# Fitting a minibinder to a putative pterin-4-alpha-carbinolamine dehydratase

The surface we are covering has three parts: a helix that runs from greasy side chains to acidic ones, the exposed edge of a beta sheet, and nearby loops bearing histidines. It belongs to a putative pterin-4-alpha-carbinolamine dehydratase from Acidobacteriaceae.

Here is the target: MAQLTPKAIEERLSSLPAWKLQAPEIERVVEFSDFVAAMAFVNKVAEKAELAGHHPDIDIRYNRVRLALVTHDAGGLTERDFDLAASIEALL

And here is our 63-residue starting binder: GDDDDDLRYRAFMENLLRIVYLLKRRPSSERRITIENAGFLFTITIDPDGEPRIRIRPIDDDQ

In silico complex, binder last:
């Protein structure tokens, strides 16, 4: 899959306002009431990632989850990153 | 891996709470575990304050 242009990235981010561009990645930070709730979310994210064949970097600090997406093989962001981000956002 | 003991991404993710629990019971000098499984790197630590930190990332080109 080819890298998205900066304009395409801007357009896709406009529909995902809770995600931020931290070049070359897009990033989402979510806070939960406790660690168990954070882990429940992370396990749902893992399910989406497996179905998509595309996996985020995941960093969990107790109740706080950071997700980062990029397509390394493309050298940047692709539709796969944004499609997975949208699927993850639907869990919230 | 093979069947139900498979350390596949999802199977391992589902066991993370159990791993955190077991790690908290280890001596403070052993409060870190790093596992490479099926193209993913899992790092689990217990901070000095007793809080779990988990990092999961694809190893290179896998995503």
């Amino acid at each position: 899959m080819a890298q998205l242009t900066p304009k395409a990235i801007e357009e896709r981010l406009s529909s995902l306002p809770a995600w931020k561009l931290q070049a070359p990645e897009i990033e989402r930070v979510v806070e939960f009431s406790d660690f168990v709730a954070a882990m429940a979310f992370v396990n749902k994210v893992a399910e989406k990632a497996e179905l998509a064949g595309h996996h985020p970097d995941i960093d969990i600090r107790y109740n706080r989850v950071r997700l980062a997406l990029v397509t390394h093989d493309a050298g940047g962001l692709t539709e796969r990153d944004f499609d997975l981000a949208a699927s993850i956002e639907a869990l919230l | 891996g093979d069947d139900d003991d498979d350390l596949r991404y999802r199977a391992f993710m589902e066991n993370l709470l159990r791993i955190v629990y077991l790690l908290k019971r280890r001596p403070s000098s052993e409060r870190r575990i790093t596992i490479e499984n099926a193209g993913f790197l899992f790092t689990i630590t217990i901070d000095p304050d007793g809080e779990p930190r988990i990092r999961i990332r694809p190893i290179d080109d896998d995503q």

The binder lays its first helix against the target's helix and pairs its third strand with the sheet edge. All structures and binding effects here are a model's predictions, with nothing measured. Each trial mutates the best design up to that point, which we call the template, and is compared with it.

## 1. E14G + P52E + R57N

E14G + P52E + R57N is predicted to weaken binding. In the template, binder E14 hydrogen-bonds through its backbone to target N43, P52 rests against target F35 and Y62, and R57 only grazes target D57. The variant cannot be placed reliably. Glycine may loosen the helix, and glutamate seems ill suited to an aromatic patch, but we cannot separate the effects.

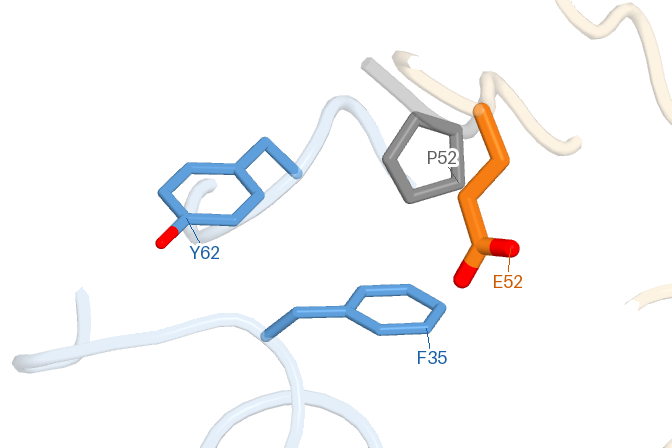
P52E overlaid on the template's pose near target F35 and Y62, with the old side chain gray, the new one orange and target residues blue. Each close-up shows one of several predicted models, with close polar atoms joined by dashes; a bond that most other predictions lack is treated as absent in the text.

## 2. R53E

R53E scores below the template. Binder R53 lies against target R61, so reversing its charge looks attractive, yet the pose becomes uncertain. Perhaps the neighboring target D59 repels the glutamate.

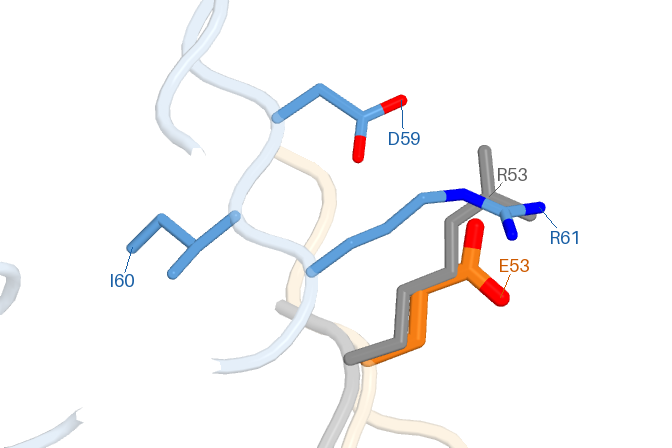
R53E overlaid on the template's pose, beside target D59, I60 and R61.

## 3. E14H + F40Y + I54L

With E14H + F40Y + I54L, predicted binding is weaker. Binder F40 normally touches target H55, while I54 nestles among target F35, M39 and I60. No dependable pose remains. Leucine suits strands less well than isoleucine, which is one possible cause among the three changes.

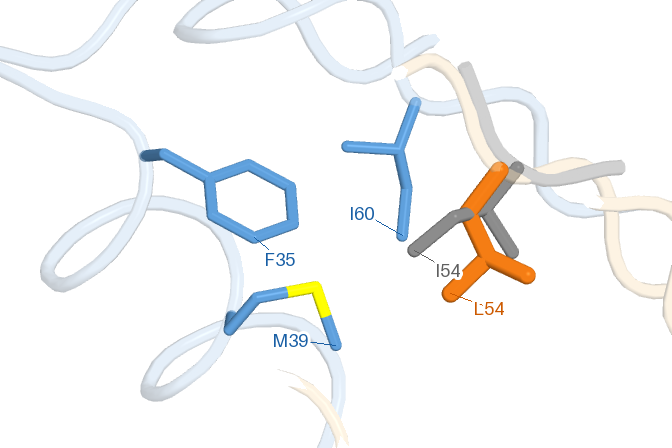
I54L with target F35, M39 and I60.

## 4. M13W + E14Y + I54L

M13W + E14Y + I54L is a poorer predicted binder. Two large rings enter the binder's helix, where M13 meets target A46 and E14 meets target N43, and the model cannot settle on a placement. Crowding is plausible, though I54L is also present again.

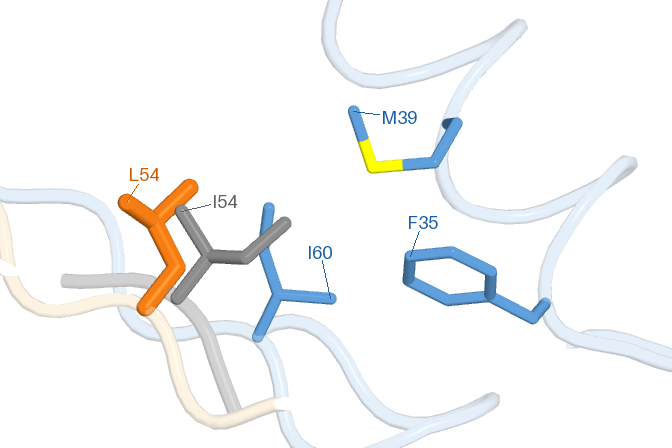
I54L overlaid on the template's pose, among target F35, M39 and I60.

## 5. R10L + E14R + Q63N

R10L + E14R + Q63N is predicted to bind far more tightly. Binder L10 keeps the old arginine's contacts with target E47 and E50 and adds A46, a natural partner for a nonpolar side chain. R14 retains the backbone bond to target N43 and gains a salt bridge to target E47.

At the binder's tail, Q63 had no lasting partner, whereas N63 hydrogen-bonds to target H55 and the backbone of V70. Any of these could contribute, and all three mutations enter the template.

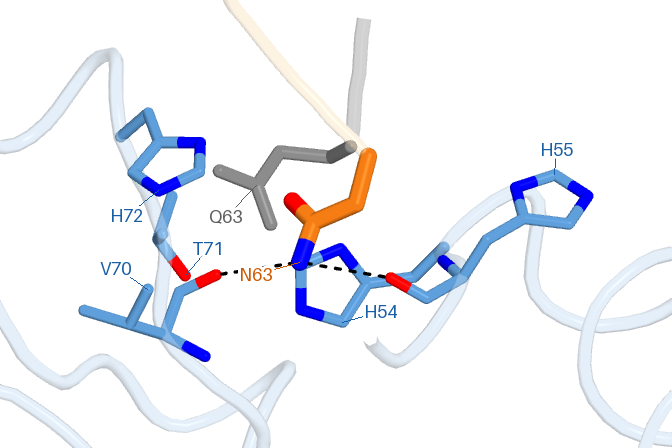
Q63N with target H54, H55, V70, T71 and H72.

## 6. P52L

P52L scores far below the template. Leucine still reaches target F35 but loses proline's contact and backbone hydrogen bond with target Y62. Binder E51 also leaves Y62, and I54 leaves target M39. Proline's rigid ring probably holds this end of the strand in position.

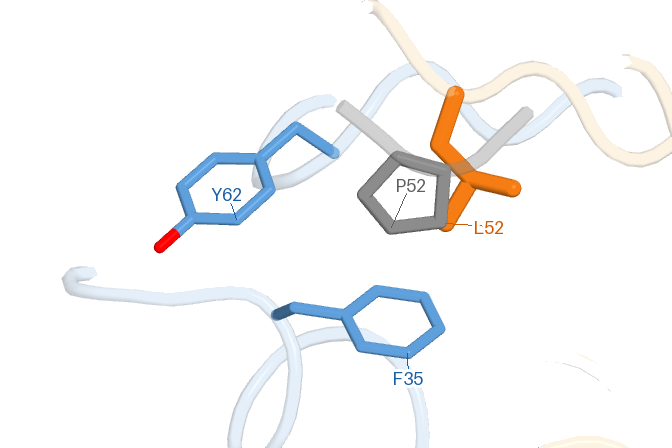
P52L beside target F35 and Y62.

## 7. N63T

N63T is predicted to weaken binding. The binder's hydrogen bonds to target H55 and V70 disappear, and threonine finds no stable replacement. Being small and polar is apparently not enough here.

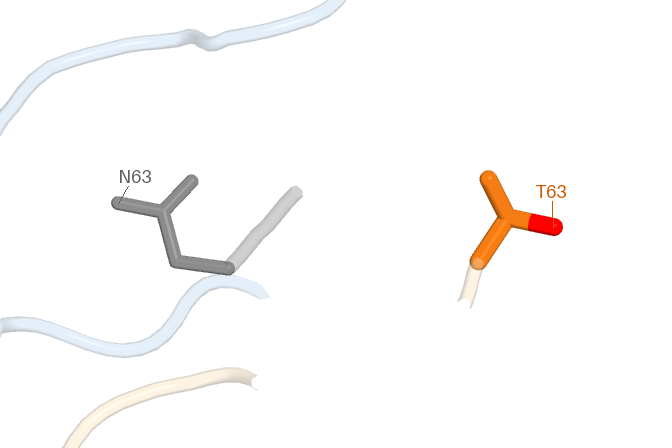
N63T with the old binder overlaid on the new pose, and no target residue near enough to draw.

## 8. D6A + Y9S + R14N

Predicted binding is much weaker with D6A + Y9S + R14N. Binder D6 sat close to the like charge of target E50, so alanine might bring relief. But serine cannot span target A46, E50 and H55 as Y9 did, and asparagine cannot form R14's salt bridge. The pose becomes unreliable, perhaps mainly through loss of the ring.

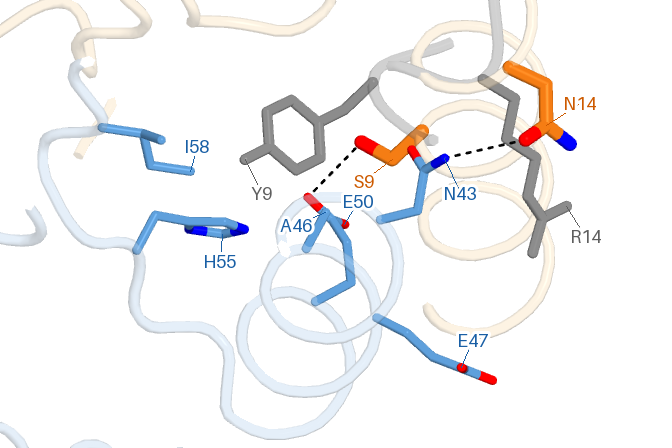
Y9S and R14N with target N43, A46, E47, E50, H55 and I58.

## 9. M13W

M13W by itself is a far poorer predicted binder. Methionine lies against target A46, and with tryptophan there is no trustworthy pose. The space between the helices likely accepts a slender, flexible chain more readily than a rigid double ring.

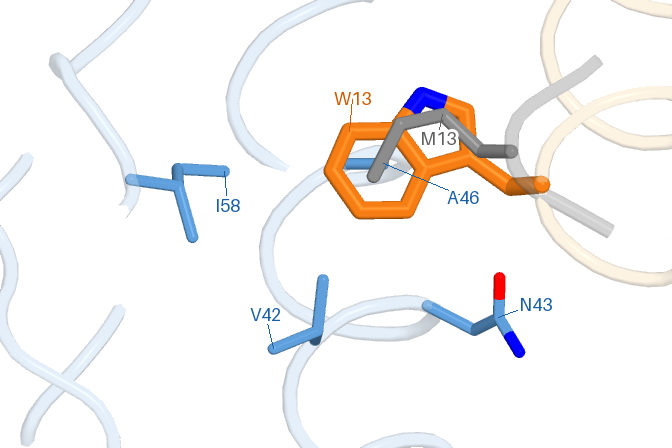
M13W near target V42, N43, A46 and I58.

## 10. L16M + L17E + F40V

L16M + L17E + F40V is predicted to bind much more weakly. Binder M16 keeps leucine's contact with target M39. Position 17 shifts from target F35 to M39, now carrying a charge into greasy surroundings, and V40 falls short of target H55. Binder I54 also loses M39. The charge and the missing ring are both reasonable suspects.

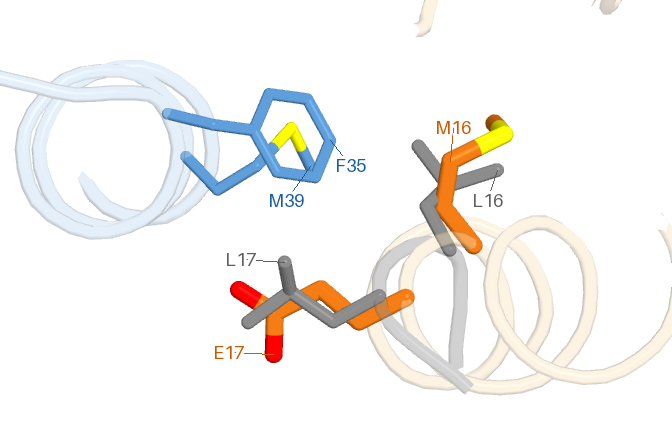
L17E and L16M with target F35 and M39.

## 11. N63Q

N63Q scores below the template. Restoring the binder's original glutamine removes the hydrogen bonds to target H55 and V70. This isolates N63 as a contributor in trial 5. Since threonine also falls short, the site seems to need an amide at asparagine's particular reach.

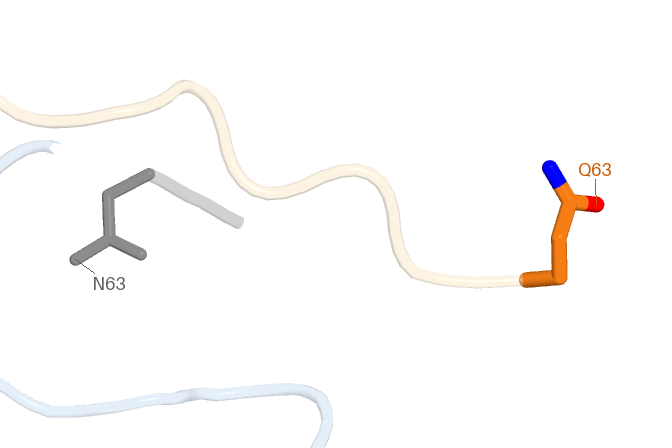
N63Q with the old binder overlaid on the new pose, and no target residue within drawing range.

## 12. L16S + R57M + D62L

L16S + R57M + D62L is predicted to weaken binding greatly. Binder R57 had little contact with target D57, and D62 sat near the like charge of target D73, so neither looks costly to replace. Serine, however, gives up the nonpolar bulk that L16 set against target M39. That may be why no clear pose emerges, though the cause is not isolated.

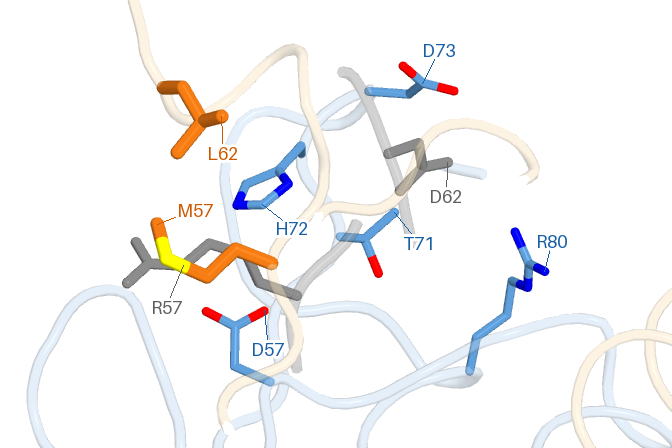
D62L and R57M overlaid on the template's pose, with target D57, T71, H72, D73 and R80.

## 13. R14Q + L17F + E51D

R14Q + L17F + E51D leaves predicted binding about unchanged. Binder Q14 keeps the backbone bond to target N43 but loses the salt bridge. F17 extends leucine's contact with target F35 to V36 and M39, and D51 still touches target Y62. Either these changes matter little or they cancel, and the template stays.

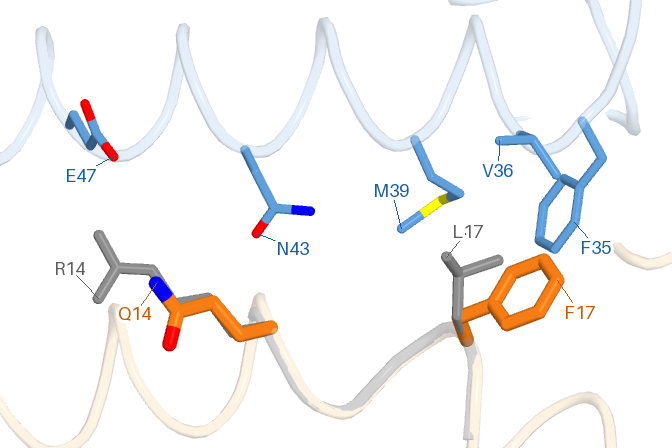
L17F and R14Q with target F35, V36, M39, N43 and E47.

## 14. Y9Q + M13F + R14P

Y9Q + M13F + R14P scores far below the template. The binder loses its ring over target A46, E50 and H55, gains one where methionine met A46, and takes a proline where arginine engaged target N43 and E47. Its placement is now uncertain. Lost packing, crowding or a distorted helix could each be responsible.

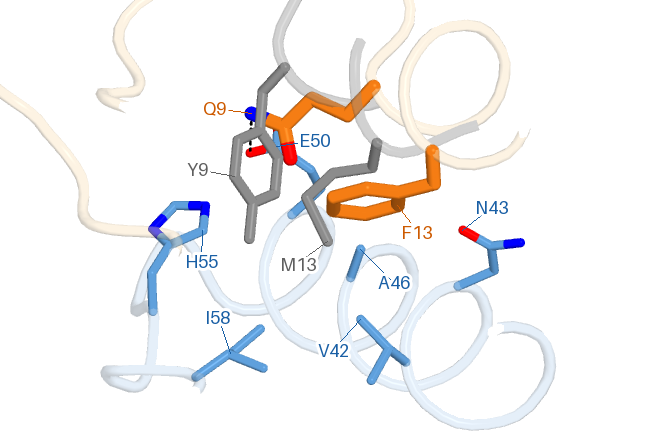
M13F and Y9Q with target V42, N43, A46, E50, H55 and I58.

## 15. I54W

Predicted binding is far weaker with I54W. Binder I54 fits among target F35, M39 and I60 while its backbone pairs with I60. The variant has no credible pose, probably because tryptophan overfills the space and keeps the strands apart.

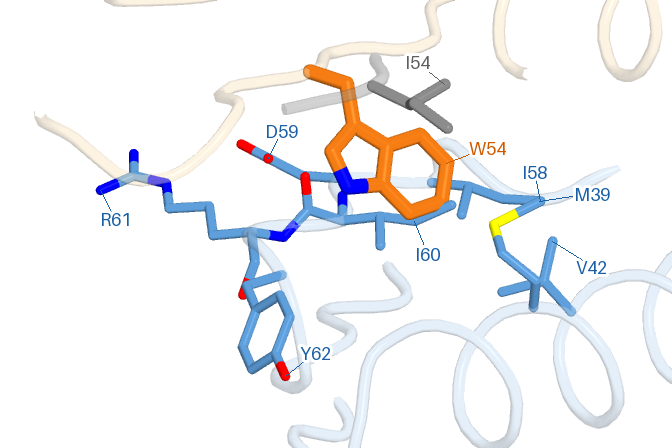
I54W overlaid on the template's pose, with target M39, V42 and I58 through Y62.

## 16. R57H

R57H is a poorer predicted binder. Histidine makes fuller contact with target D57 than arginine did, and binder R55 gains a salt bridge to target D59. But binder N63 loses its backbone's bonds to target H55, suggesting that a local gain can be outweighed by an unsettled tail.

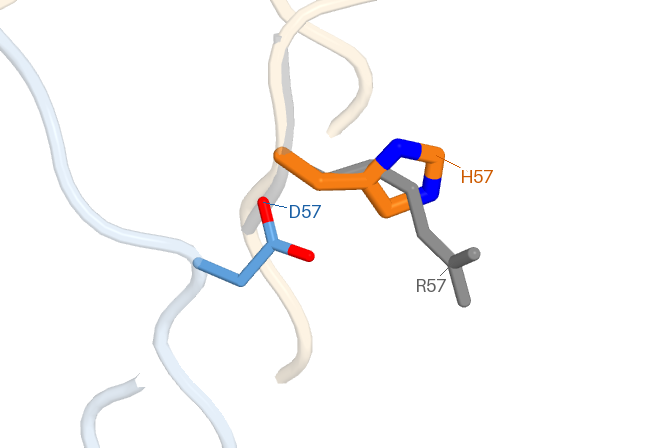
R57H beside target D57.

## 17. L17P

L17P is predicted to strengthen binding. Where binder L17 touched target F35, proline touches M39. The result is surprising, since proline usually disrupts a helix, and the contact swap does not really explain it. A small change in helix shape might improve the fit. We carry P17 into the template.

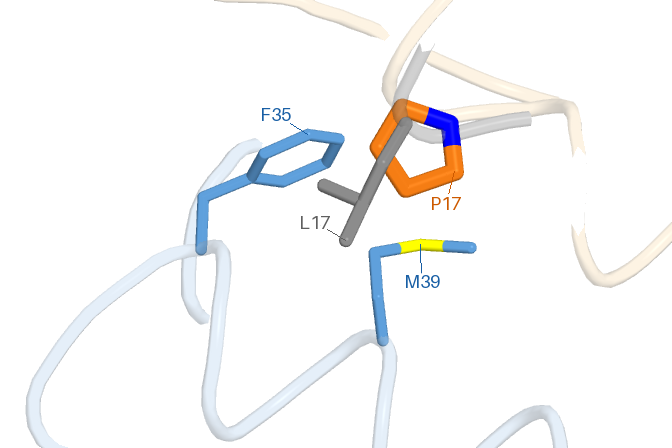
L17P with target F35 and M39.

## 18. F40Q + R53M + R57I

F40Q + R53M + R57I is predicted to bind far more weakly. Binder Q40 still meets target H55, and I57 only brushes target D57. M53 stays against target R61 but gives up the salt bridge that R53 makes with target D59 in this template. Binder I54 also loses target M39, and N63 loses its backbone's bonds to H55. As in trial 2, arginine at 53 looks useful, though here it shares the blame.

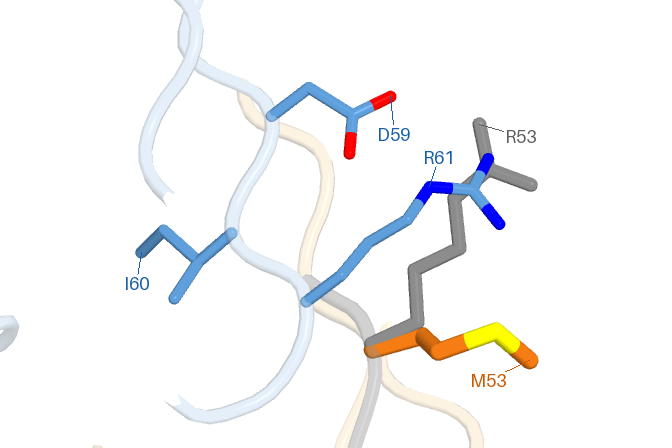
R53M with target D59, I60 and R61.

## 19. L16I + I56V + D62N

L16I + I56V + D62N scores about level with the template. Binder I16 keeps the contact with target M39. V56 preserves backbone pairing with target I58 but loses the side-chain contact, while N62 removes the like charge near target D73. Small gains and losses may balance, and these mutations are not kept.

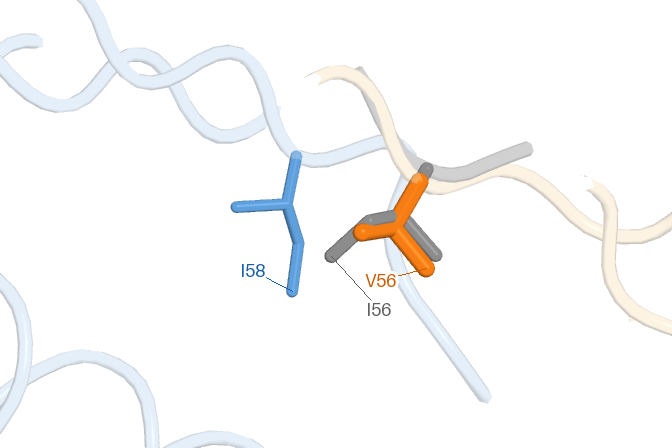
I56V beside target I58.

## What the predictions favor

The best design overall comes from trial 17 and carries R10L + E14R + L17P + Q63N. It is a far better predicted binder than the start, with a confidently modelled interface.

Its sequence is: GDDDDDLRYLAFMRNLPRIVYLLKRRPSSERRITIENAGFLFTITIDPDGEPRIRIRPIDDDN

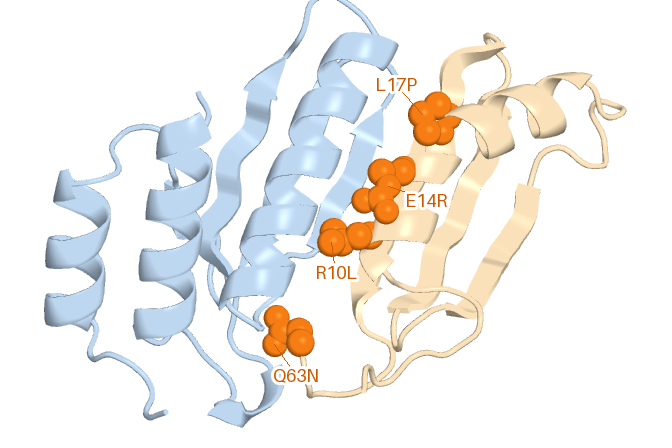
The final complex, with the target pale blue, the binder pale orange and side chains that differ from the start as orange spheres.

Along the sheet edge, the predictions favor backbone pairing of binder positions 52, 54 and 56 with target Y62, I60 and I58. They prefer proline at 52, compact isoleucine at 54, and arginine at 53, which can reach target D59 despite the nearby R61. At 57, arginine does better than histidine.

On the binder's helix, they favor slender methionine at 13 against target A46 and, for unclear reasons, proline at 17. Evidence from combined mutations points more tentatively to aromatic rings at binder 9 and 40 near target H55, leucine at 10, and a nonpolar chain at 16 against target M39. Arginine suits binder 14, but its salt bridge is absent from the final model and may be dispensable. At the tail, asparagine at 63 is preferred, bonding to target H55, V70 and H72.

The changes to avoid, by these predictions, are tryptophan at binder 13 or 54, glutamate at 53, loss of the proline at 52, and anything that pulls N63 away from the target's loops.